The target was a DUF2089 domain-containing protein from Poribacteria bacterium, or possibly one domain of it.

Target sequence: MKSFKCPSCGGEMVIKRLACTKCDTVVEGTFTLGPLSRLSTETASFIEMFVKNRGNMRKVSKELGVSYPTARKQLERVVEELKQILAEGKSEG

Starting nanobody, numbered sequentially like the target: EVQLVESGGGLVQAGGSLRLSCVASGITLRYHTMAWYRQPPGNERDWVATIFGHLTLYADSVKGRFTVSRDNAKNTLYLQMNSLEPEDTATYYCWDNDGSIWGQGTLVTVSS

A model of the two together, with the target as the first chain:
């Protein structure tokens, strides 16, 4: 599971450095993560499944091997997690 | 050629544990929706668990006792089965949804 919190103090983490895998280029700065990057890895995986099936929940349930109501419950959990993240962002006014 | 080979089945007492493996060749499991199914003697195949990326789902009958996982470096799917019951007796199959391919199965027998 990806940690978004500092393991020493619990503070927010940012990305300071990116390096190219092919050459010596390094980009330094302060890069914040968007709402989708702050989702749990389980929720992110469900969203990938949902989008690759073009939002067709019957196809999602069939691919997962679960009942349609079970797949719908997973979607509701994902929606609630995303709403929470978006609500946290609104506090900066 | 795509192949799925299960192993790890055997005889175990009720309350015991087993870990099943499904080794894939010809595909990269990381990007596929993979599942475990089981077929009790004389019955239809029943869904057990599904994994896609970090998403895992379980049949109600195995929740809290079974854990599906993936080792991408070894291209291997696992099923950790704890607190086994005689009703878990079945041939367990690995399923690659994206390739529509079954493994050959591994027999698990749970004695009372």
């Amino acid at each position: 599971m990806k940690s978004f919190k500092c393991p020493s103090c619990g503070g927010e983490m940012v990305i300071k450095r990116l390096a190219c895998t092919k050459c010596d280029t390094v980009v330094e700065g302060t890069f914040t993560l968007g709402p989708l990057s702050r989702l749990s890895t389980e929720t992110a995986s469900f969203i990938e499944m949902f989008v690759k099936n073009r939002g067709n929940m019957r196809k999602v349930s069939k691919e997962l091997g679960v009942s349609y109501p079970t797949a719908r419950k997973q979607l509701e959990r994902v929606v609630e997690e995303l709403k929470q993240i978006l609500a946290e962002g609104k506090s900066e006014g | 050629e795509v192949q799925l080979v299960e192993s790890g089945g055997g005889l175990v007492q009720a309350g015991g544990s087993l870990r099943l493996s499904c080794v894939a060749s010809g595909i990269t499991l990381r990007y596929h929706t993979m599942a475990w199914y089981r077929q009790p003697p004389g019955n239809e195949r029943d869904w057990v668990a599904t994994i896609f990326g970090h998403l895992t789902l379980y049949a109600d009958s195995v929740k809290g006792r079974f854990t599906v996982s993936r080792d991408n470096a070894k291209n291997t799917l696992y099923l950790q089965m704890n607190s086994l019951e005689p009703e878990d007796t079945a041939t367990y199959y690995c399923w690659d949804n994206d390739g529509s391919i079954w493994g050959q199965g591994t027999l698990v027998t749970v004695s009372s």

All structures and binding effects described here were computed, and none was measured.

## Mutant 1: F52Y

Phe52, in the binder's CDR2, rested against target residues Ser45, Glu48 and Met49. With tyrosine in its place, predicted binding was stronger, and this mutant became the incumbent.

Tyr52 kept the packing on Ser45 and Met49, reached the target's Leu64, and formed a hydrogen bond to Glu48. Tyrosine probably suited this partly polar helical surface because it added a hydroxyl while preserving the aromatic ring.

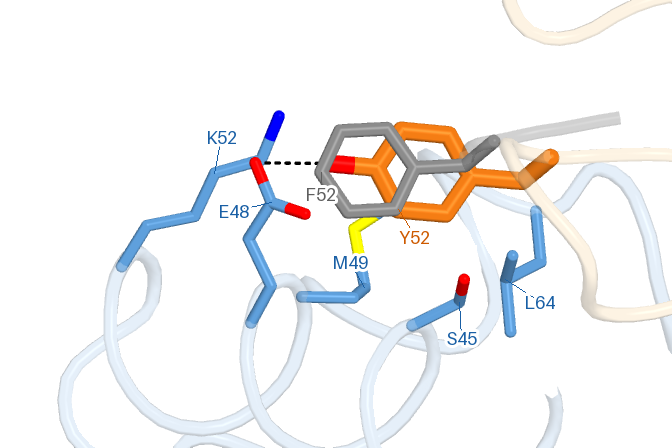
F52Y beside target Ser45, Glu48, Met49 and Leu64, with the old side chain gray, the new one orange and target residues blue. Throughout, dashed lines are the polar contacts of just the one model drawn; only those that persist from model to model count as bonds in the text.

## Mutant 2: L57V

The binder's Leu57, also in CDR2, touched target Val66 and Gln74. Shortening it to valine left computed binding essentially unchanged, and the incumbent stayed.

Val57 retained Val66 and exchanged Gln74 for the target's Leu64. Either aliphatic side chain apparently found enough nonpolar surface here.

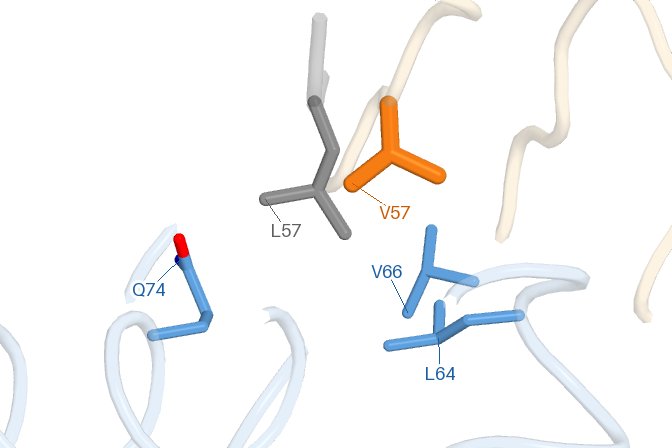
L57V with target Leu64, Val66 and Gln74.

## Mutant 3: Y52I

Isoleucine replaced the binder's Tyr52, which packed on target Ser45, Met49 and Leu64 and hydrogen-bonded to Glu48. The predicted effect was strongly negative.

No reliable complex emerged. Isoleucine is hydrophobic, but its short, branched shape probably could not cover the surface spanned by a flat ring.

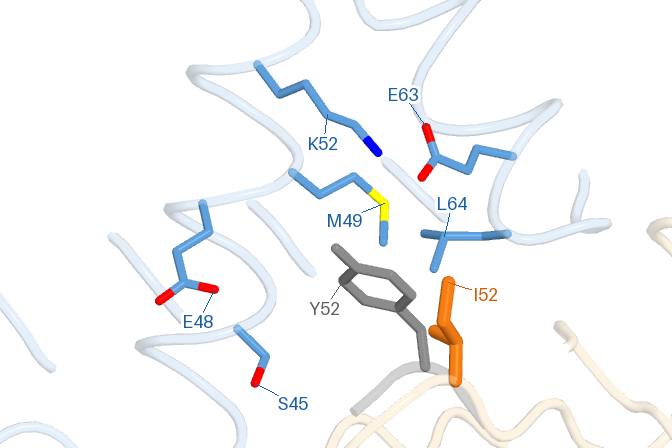
Y52I with target Ser45, Glu48, Met49 and Leu64.

## Mutant 4: N97D

In the binder's CDR3, Asn97 hydrogen-bonded to the backbone of target Lys62 and Glu63. Its conversion to aspartate was expected to reduce affinity.

Asp97 lost those bonds and lay against Glu63, bringing like charges together. Although similar in shape to asparagine, aspartate cannot donate a side-chain hydrogen bond to a backbone carbonyl. That loss and the repulsion were plausible causes.

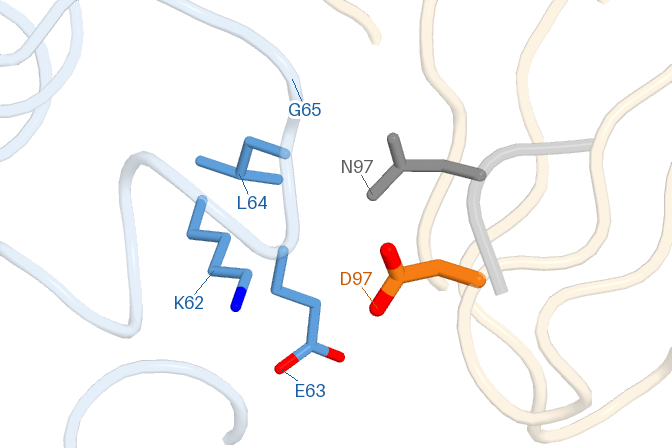
N97D with target Lys62, Glu63 and Leu64.

## Mutant 5: T33S + T50R

The binder's Thr33 (CDR1) and Thr50 (CDR2) both packed on target Leu64, and they hydrogen-bonded to the backbone of Glu63 and Leu64, respectively. Computed binding went down sharply when they became serine and arginine.

The mutant could not be placed with confidence. Serine removed a methyl group, while arginine brought length and charge to a close backbone contact; either could have been responsible.

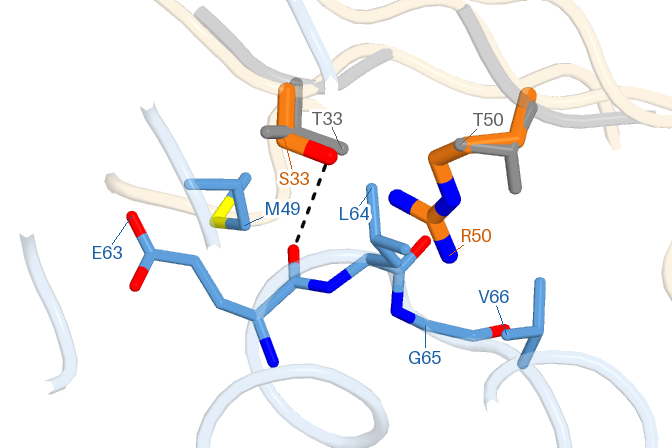
T33S + T50R with target Glu63, Leu64 and Gly65.

## Mutant 6: Y52S

Serine offered a hydroxyl without the ring that the binder's Tyr52 laid across target Ser45, Met49 and Leu64. Predicted binding was much weaker.

Ser52 only grazed Met49 and Leu64, and the bond to target Glu48 disappeared. A new salt bridge from binder Asp60 to target Lys73 did not compensate. The ring's bulk and reach seemed essential.

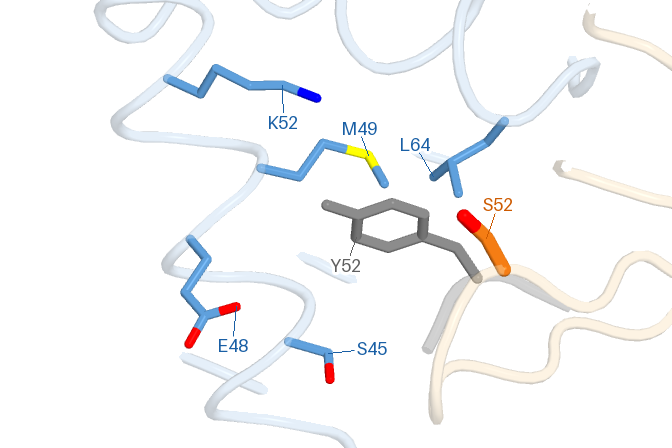
Y52S with target Ser45, Glu48, Met49 and Leu64.

## Mutant 7: Y52P + L57Y

This pair altered the binder's Tyr52, on the target's Ser45–Met49 stretch, and Leu57, against target Val66 and Gln74. It was computed to be highly unfavorable.

There was no dependable binding mode. Proline removed the aromatic ring and may have distorted CDR2, consistent with earlier losses at position 52, although the contribution of Tyr57 could not be separated.

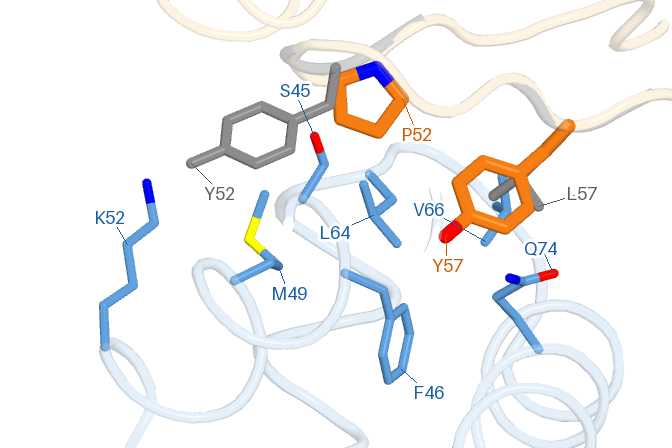
Y52P + L57Y overlaid on the incumbent's pose, with target Ser45, Met49, Val66 and Gln74.

## Mutant 8: H54Q + L57Y

The binder's His54 touched target Thr41 and hydrogen-bonded through its backbone to Ser45, while Leu57 met Val66 and Gln74. With glutamine and tyrosine at these CDR2 positions, computed binding went down.

Gln54 reproduced the histidine's contacts. Tyr57 packed on target Leu64, Val66 and Thr70, and binder Thr33 and Tyr52 lost touch with Leu64. Similar shifts had accompanied L57V without penalty, so the contacts did not explain the decline.

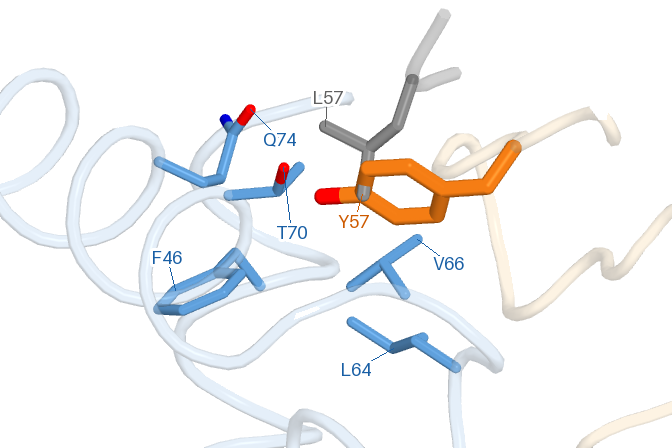
L57Y with target Leu64, Val66, Thr70 and Gln74.

## Mutant 9: G53H + L55R

In CDR2, the binder's Gly53 brushed target Ser45, and Leu55 nestled among Glu42, Phe46, Leu64 and Gln74. Introducing histidine and arginine was expected to reduce affinity greatly.

The complex was left unresolved. Histidine may have crowded a turn suited to glycine, and arginine would have pushed a charge toward the target's nonpolar Phe46 and Leu64.

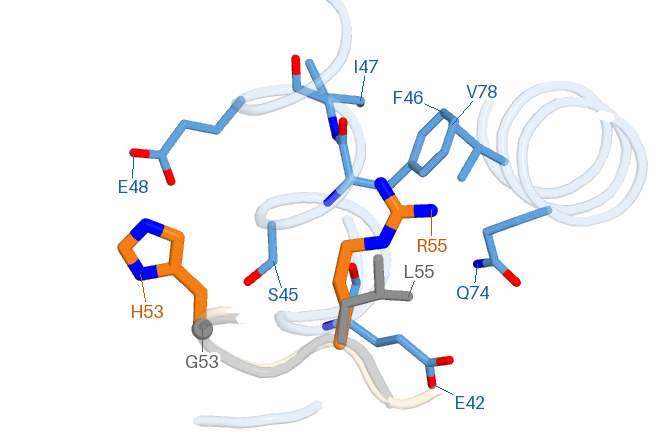
G53H + L55R superimposed on the incumbent's pose, with target Glu42, Ser45, Phe46 and Gln74.

## Mutant 10: L55H + N97S

Here the binder's Leu55, seated by target Phe46 and Leu64, changed together with Asn97, which bonded to the backbone of target Lys62 and Glu63. Predicted binding became far weaker.

No convincing arrangement was found. Histidine was perhaps too polar and rigid for the leucine's site, and serine perhaps too short to reach the backbone, but neither was tested alone.

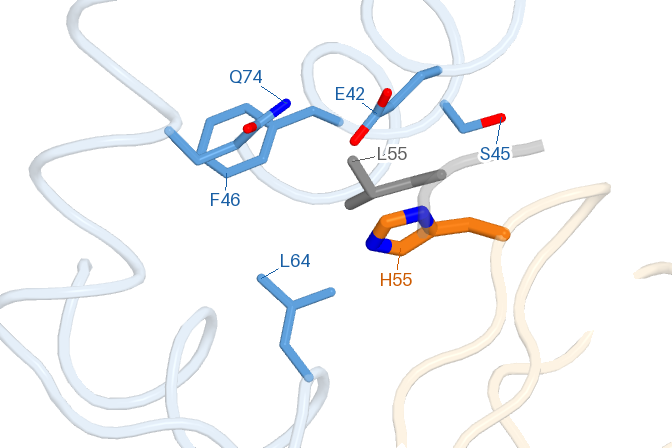
L55H with target Glu42, Phe46, Leu64 and Gln74.

## Mutant 11: L55Y

Tyrosine alone replaced the binder's Leu55, whose target neighbors were Glu42, Phe46, Leu64 and Gln74. The predicted effect was large and negative.

The binder lacked a credible docked position. This single mutation suggested a recess between target helices that accommodated leucine but not a longer, rigid ring with a polar tip.

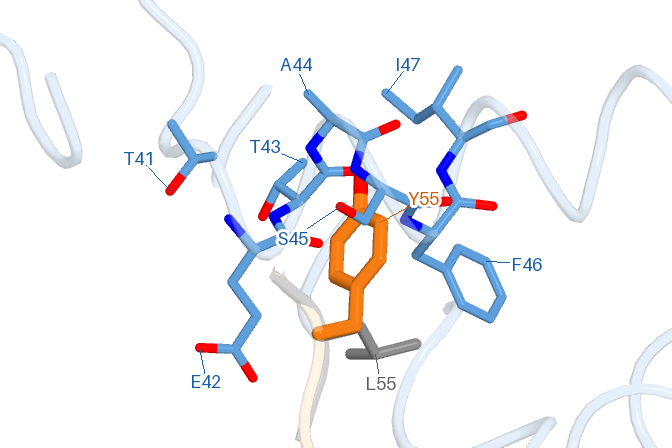
L55Y laid onto the incumbent's pose, with target Glu42, Ser45 and Phe46.

## Mutant 12: T33I + Y52F

The binder's Thr33 bonded to the backbone of target Glu63 and touched Leu64, while Tyr52 bonded to target Glu48. Removing their hydroxyls through isoleucine and phenylalanine was computed to be very unfavorable.

No trustworthy complex resulted. Since the starting design had formed an interface with Phe52, suspicion fell mainly on Ile33, which was bulkier than threonine and offered no side-chain hydrogen bond.

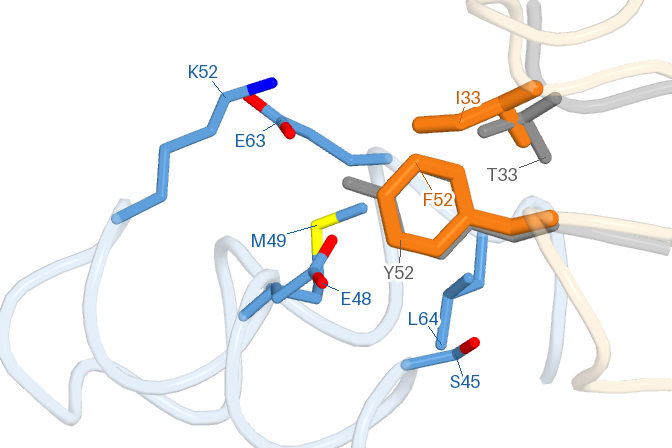
T33I + Y52F with target Glu48, Met49, Glu63 and Leu64.

## Mutant 13: L29I + N97Q

The binder's Leu29, in CDR1, had no persistent target contact, whereas Asn97 bonded to the backbone of target Lys62 and Glu63. Isoleucine and glutamine together were expected to enhance affinity. Both joined Tyr52 in the new incumbent.

Ile29 likewise made no lasting contact. Gln97 kept the bond to Lys62 and gained packing on target Leu64 and Gly65, although the bonds from binder positions 33 and 97 to the Glu63 backbone were lost. The longer neutral amide may have fitted this helix end better, but an indirect contribution from Ile29 remained possible.

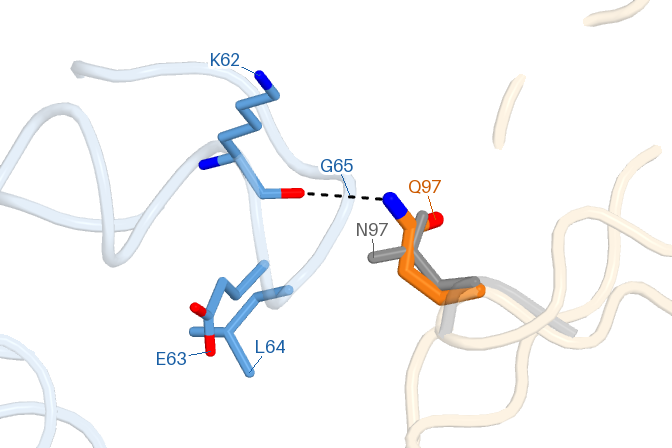
N97Q with target Lys62, Glu63, Leu64 and Gly65.

## Mutant 14: Y52I

In the new incumbent, binder Tyr52 still packed on target Ser45, Met49 and Leu64, though without a steady bond to Glu48. With isoleucine there, computed binding went down steeply.

Again the complex was poorly defined. As there was no steady hydrogen bond to lose, the result pointed toward the ring's packing.

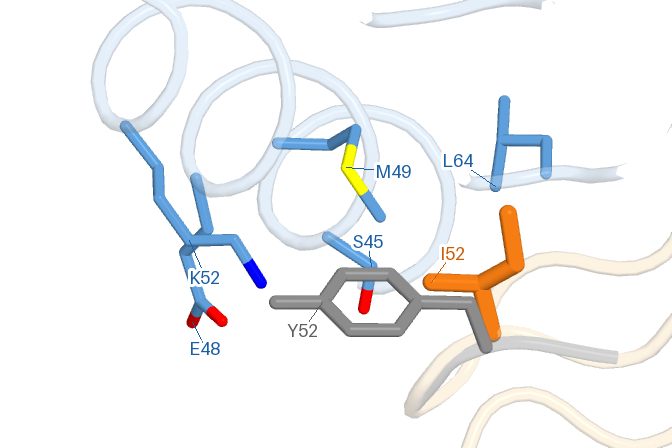
Y52I overlaid on the incumbent's pose, with target Ser45, Met49 and Leu64.

## Mutant 15: T33S + L55R

The binder's Thr33 and Leu55 both touched target Leu64, with Leu55 also meeting Glu42, Phe46 and Gln74. Serine and arginine made predicted binding much weaker.

No orientation could be assigned reliably. Each mutation had appeared in another unfavorable pair, but never alone. Both plausibly eroded the nonpolar packing around Leu64.

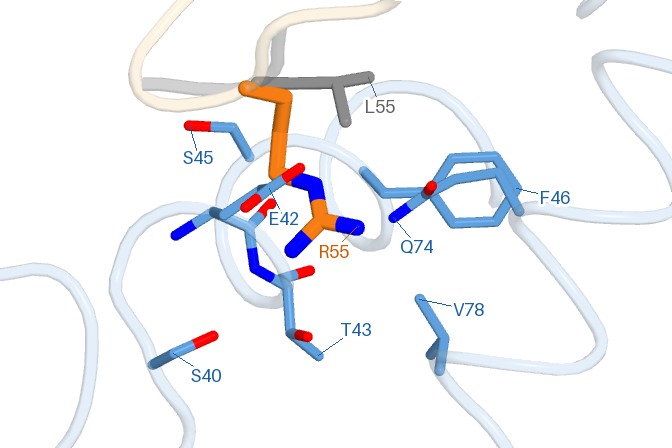
L55R superimposed on the incumbent's pose, with target Glu42, Phe46 and Gln74.

## Mutant 16: Y52F + T56R

Binder Tyr52 covered target Ser45, Met49 and Leu64, while Thr56, in CDR2, only skimmed Glu42. The predicted effect of phenylalanine and arginine was negative.

Phe52 preserved the packing, and Arg56 remained marginal, forming no salt bridge with Glu42. The contacts therefore offered no explanation, although the direction agreed with the earlier preference for tyrosine.

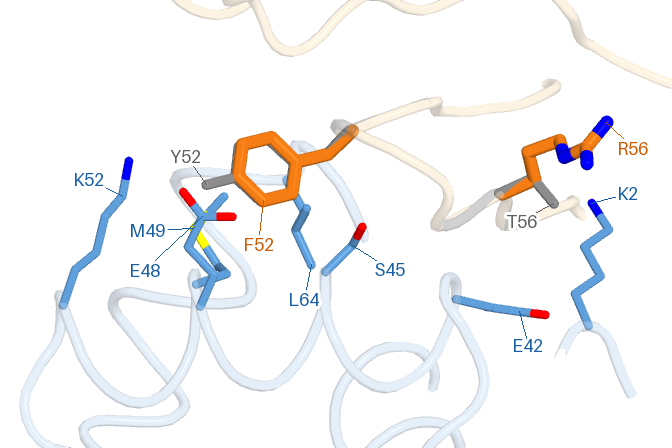
Y52F + T56R with target Glu42, Ser45, Met49 and Leu64.

## Mutant 17: T50F

The binder's Thr50 packed on target Leu64 and hydrogen-bonded to its backbone. Phenylalanine in its place was expected to reduce affinity severely.

The calculation gave no secure placement. The ring could not supply the hydroxyl's bond and was probably too large, as arginine may also have been.

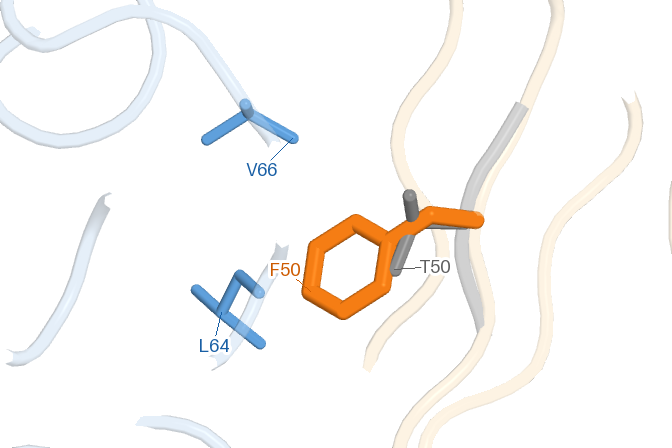
T50F laid onto the incumbent's pose, with target Leu64 and Val66.

## Mutant 18: Y52T + G53D

These adjacent mutations replaced the binder's Tyr52, against target Ser45, Met49 and Leu64, and Gly53, in slight contact with Ser45. Computed binding went far down.

The binding geometry was uncertain. Loss of the ring could have sufficed, though aspartate may also have strained the turn or repelled nearby target glutamates.

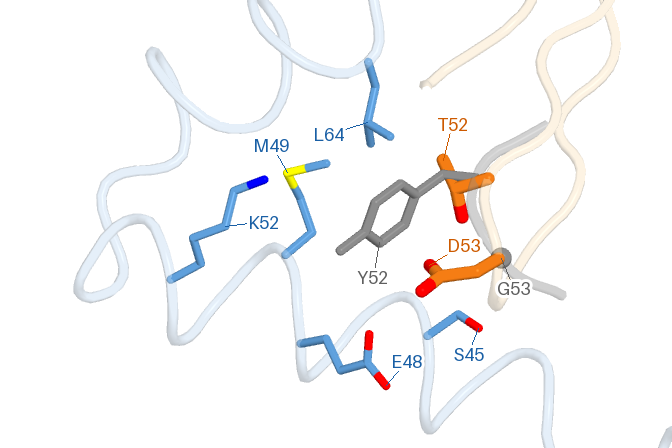
Y52T + G53D overlaid on the incumbent's pose, with target Ser45, Glu48 and Met49.

## Mutant 19: Y52L + Q97N

Leucine replaced binder Tyr52 on target Ser45, Met49 and Leu64, and asparagine returned in place of Gln97, which contacted target Lys62, Leu64 and Gly65. The combination was computed to be strongly unfavorable.

No well-supported complex appeared. Earlier incumbents had accommodated Asn97, so the missing aromatic ring was the likelier main cause.

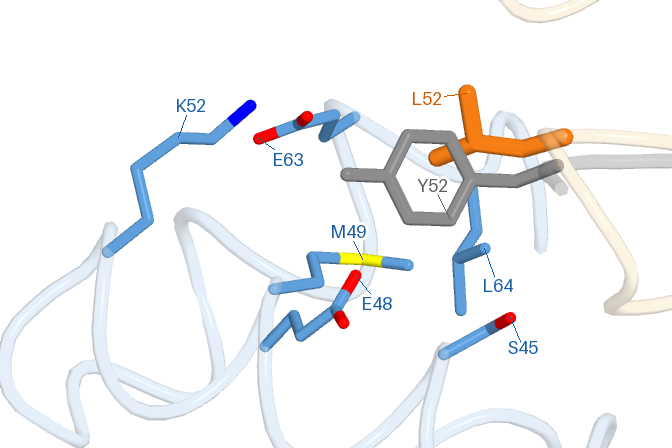
Y52L with target Ser45, Met49 and Leu64.

## What the target favored

The best design was mutant 13, carrying L29I + F52Y + N97Q. Its predicted binding was far stronger than that of the starting nanobody, and its interface was modelled with moderate confidence.

Final sequence: EVQLVESGGGLVQAGGSLRLSCVASGITIRYHTMAWYRQPPGNERDWVATIYGHLTLYADSVKGRFTVSRDNAKNTLYLQMNSLEPEDTATYYCWDQDGSIWGQGTLVTVSS

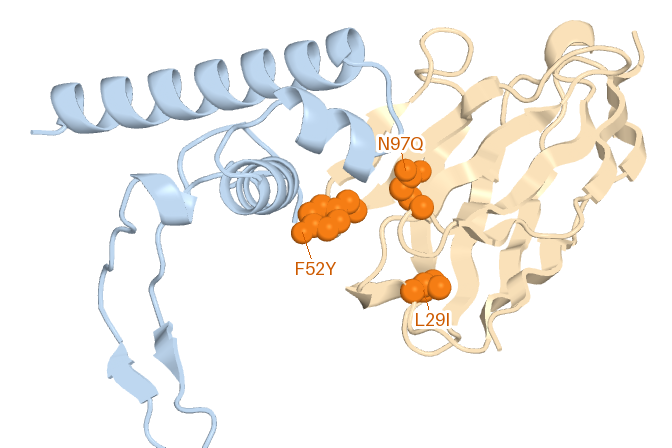
The final complex, with the target pale blue, the binder pale orange and side chains that differ from the start as orange spheres.

The predictions favored a binder that surrounded the target's Leu64 while covering the helix from Thr41 to Met49. Binder position 52 needed an aromatic ring, preferably tyrosine. Leucine suited position 55, beside target Phe46, and small, hydroxyl-bearing threonines suited positions 33 and 50. Position 97 favored a neutral amide able to bond to the target backbone, with glutamine best when accompanied by Ile29. Position 57 accepted leucine or valine. Binder Trp47, on target Val66 and Thr70, and Asp60, paired with target Lys73, also contributed contacts but were never varied.

The predictions argued against nonaromatic residues at binder position 52, bulky ones at 50 and probably 33, large polar ones at 55, and a negative charge at 97 beside target Glu63. They also favored keeping binder Gly53, although it was only ever changed alongside another residue.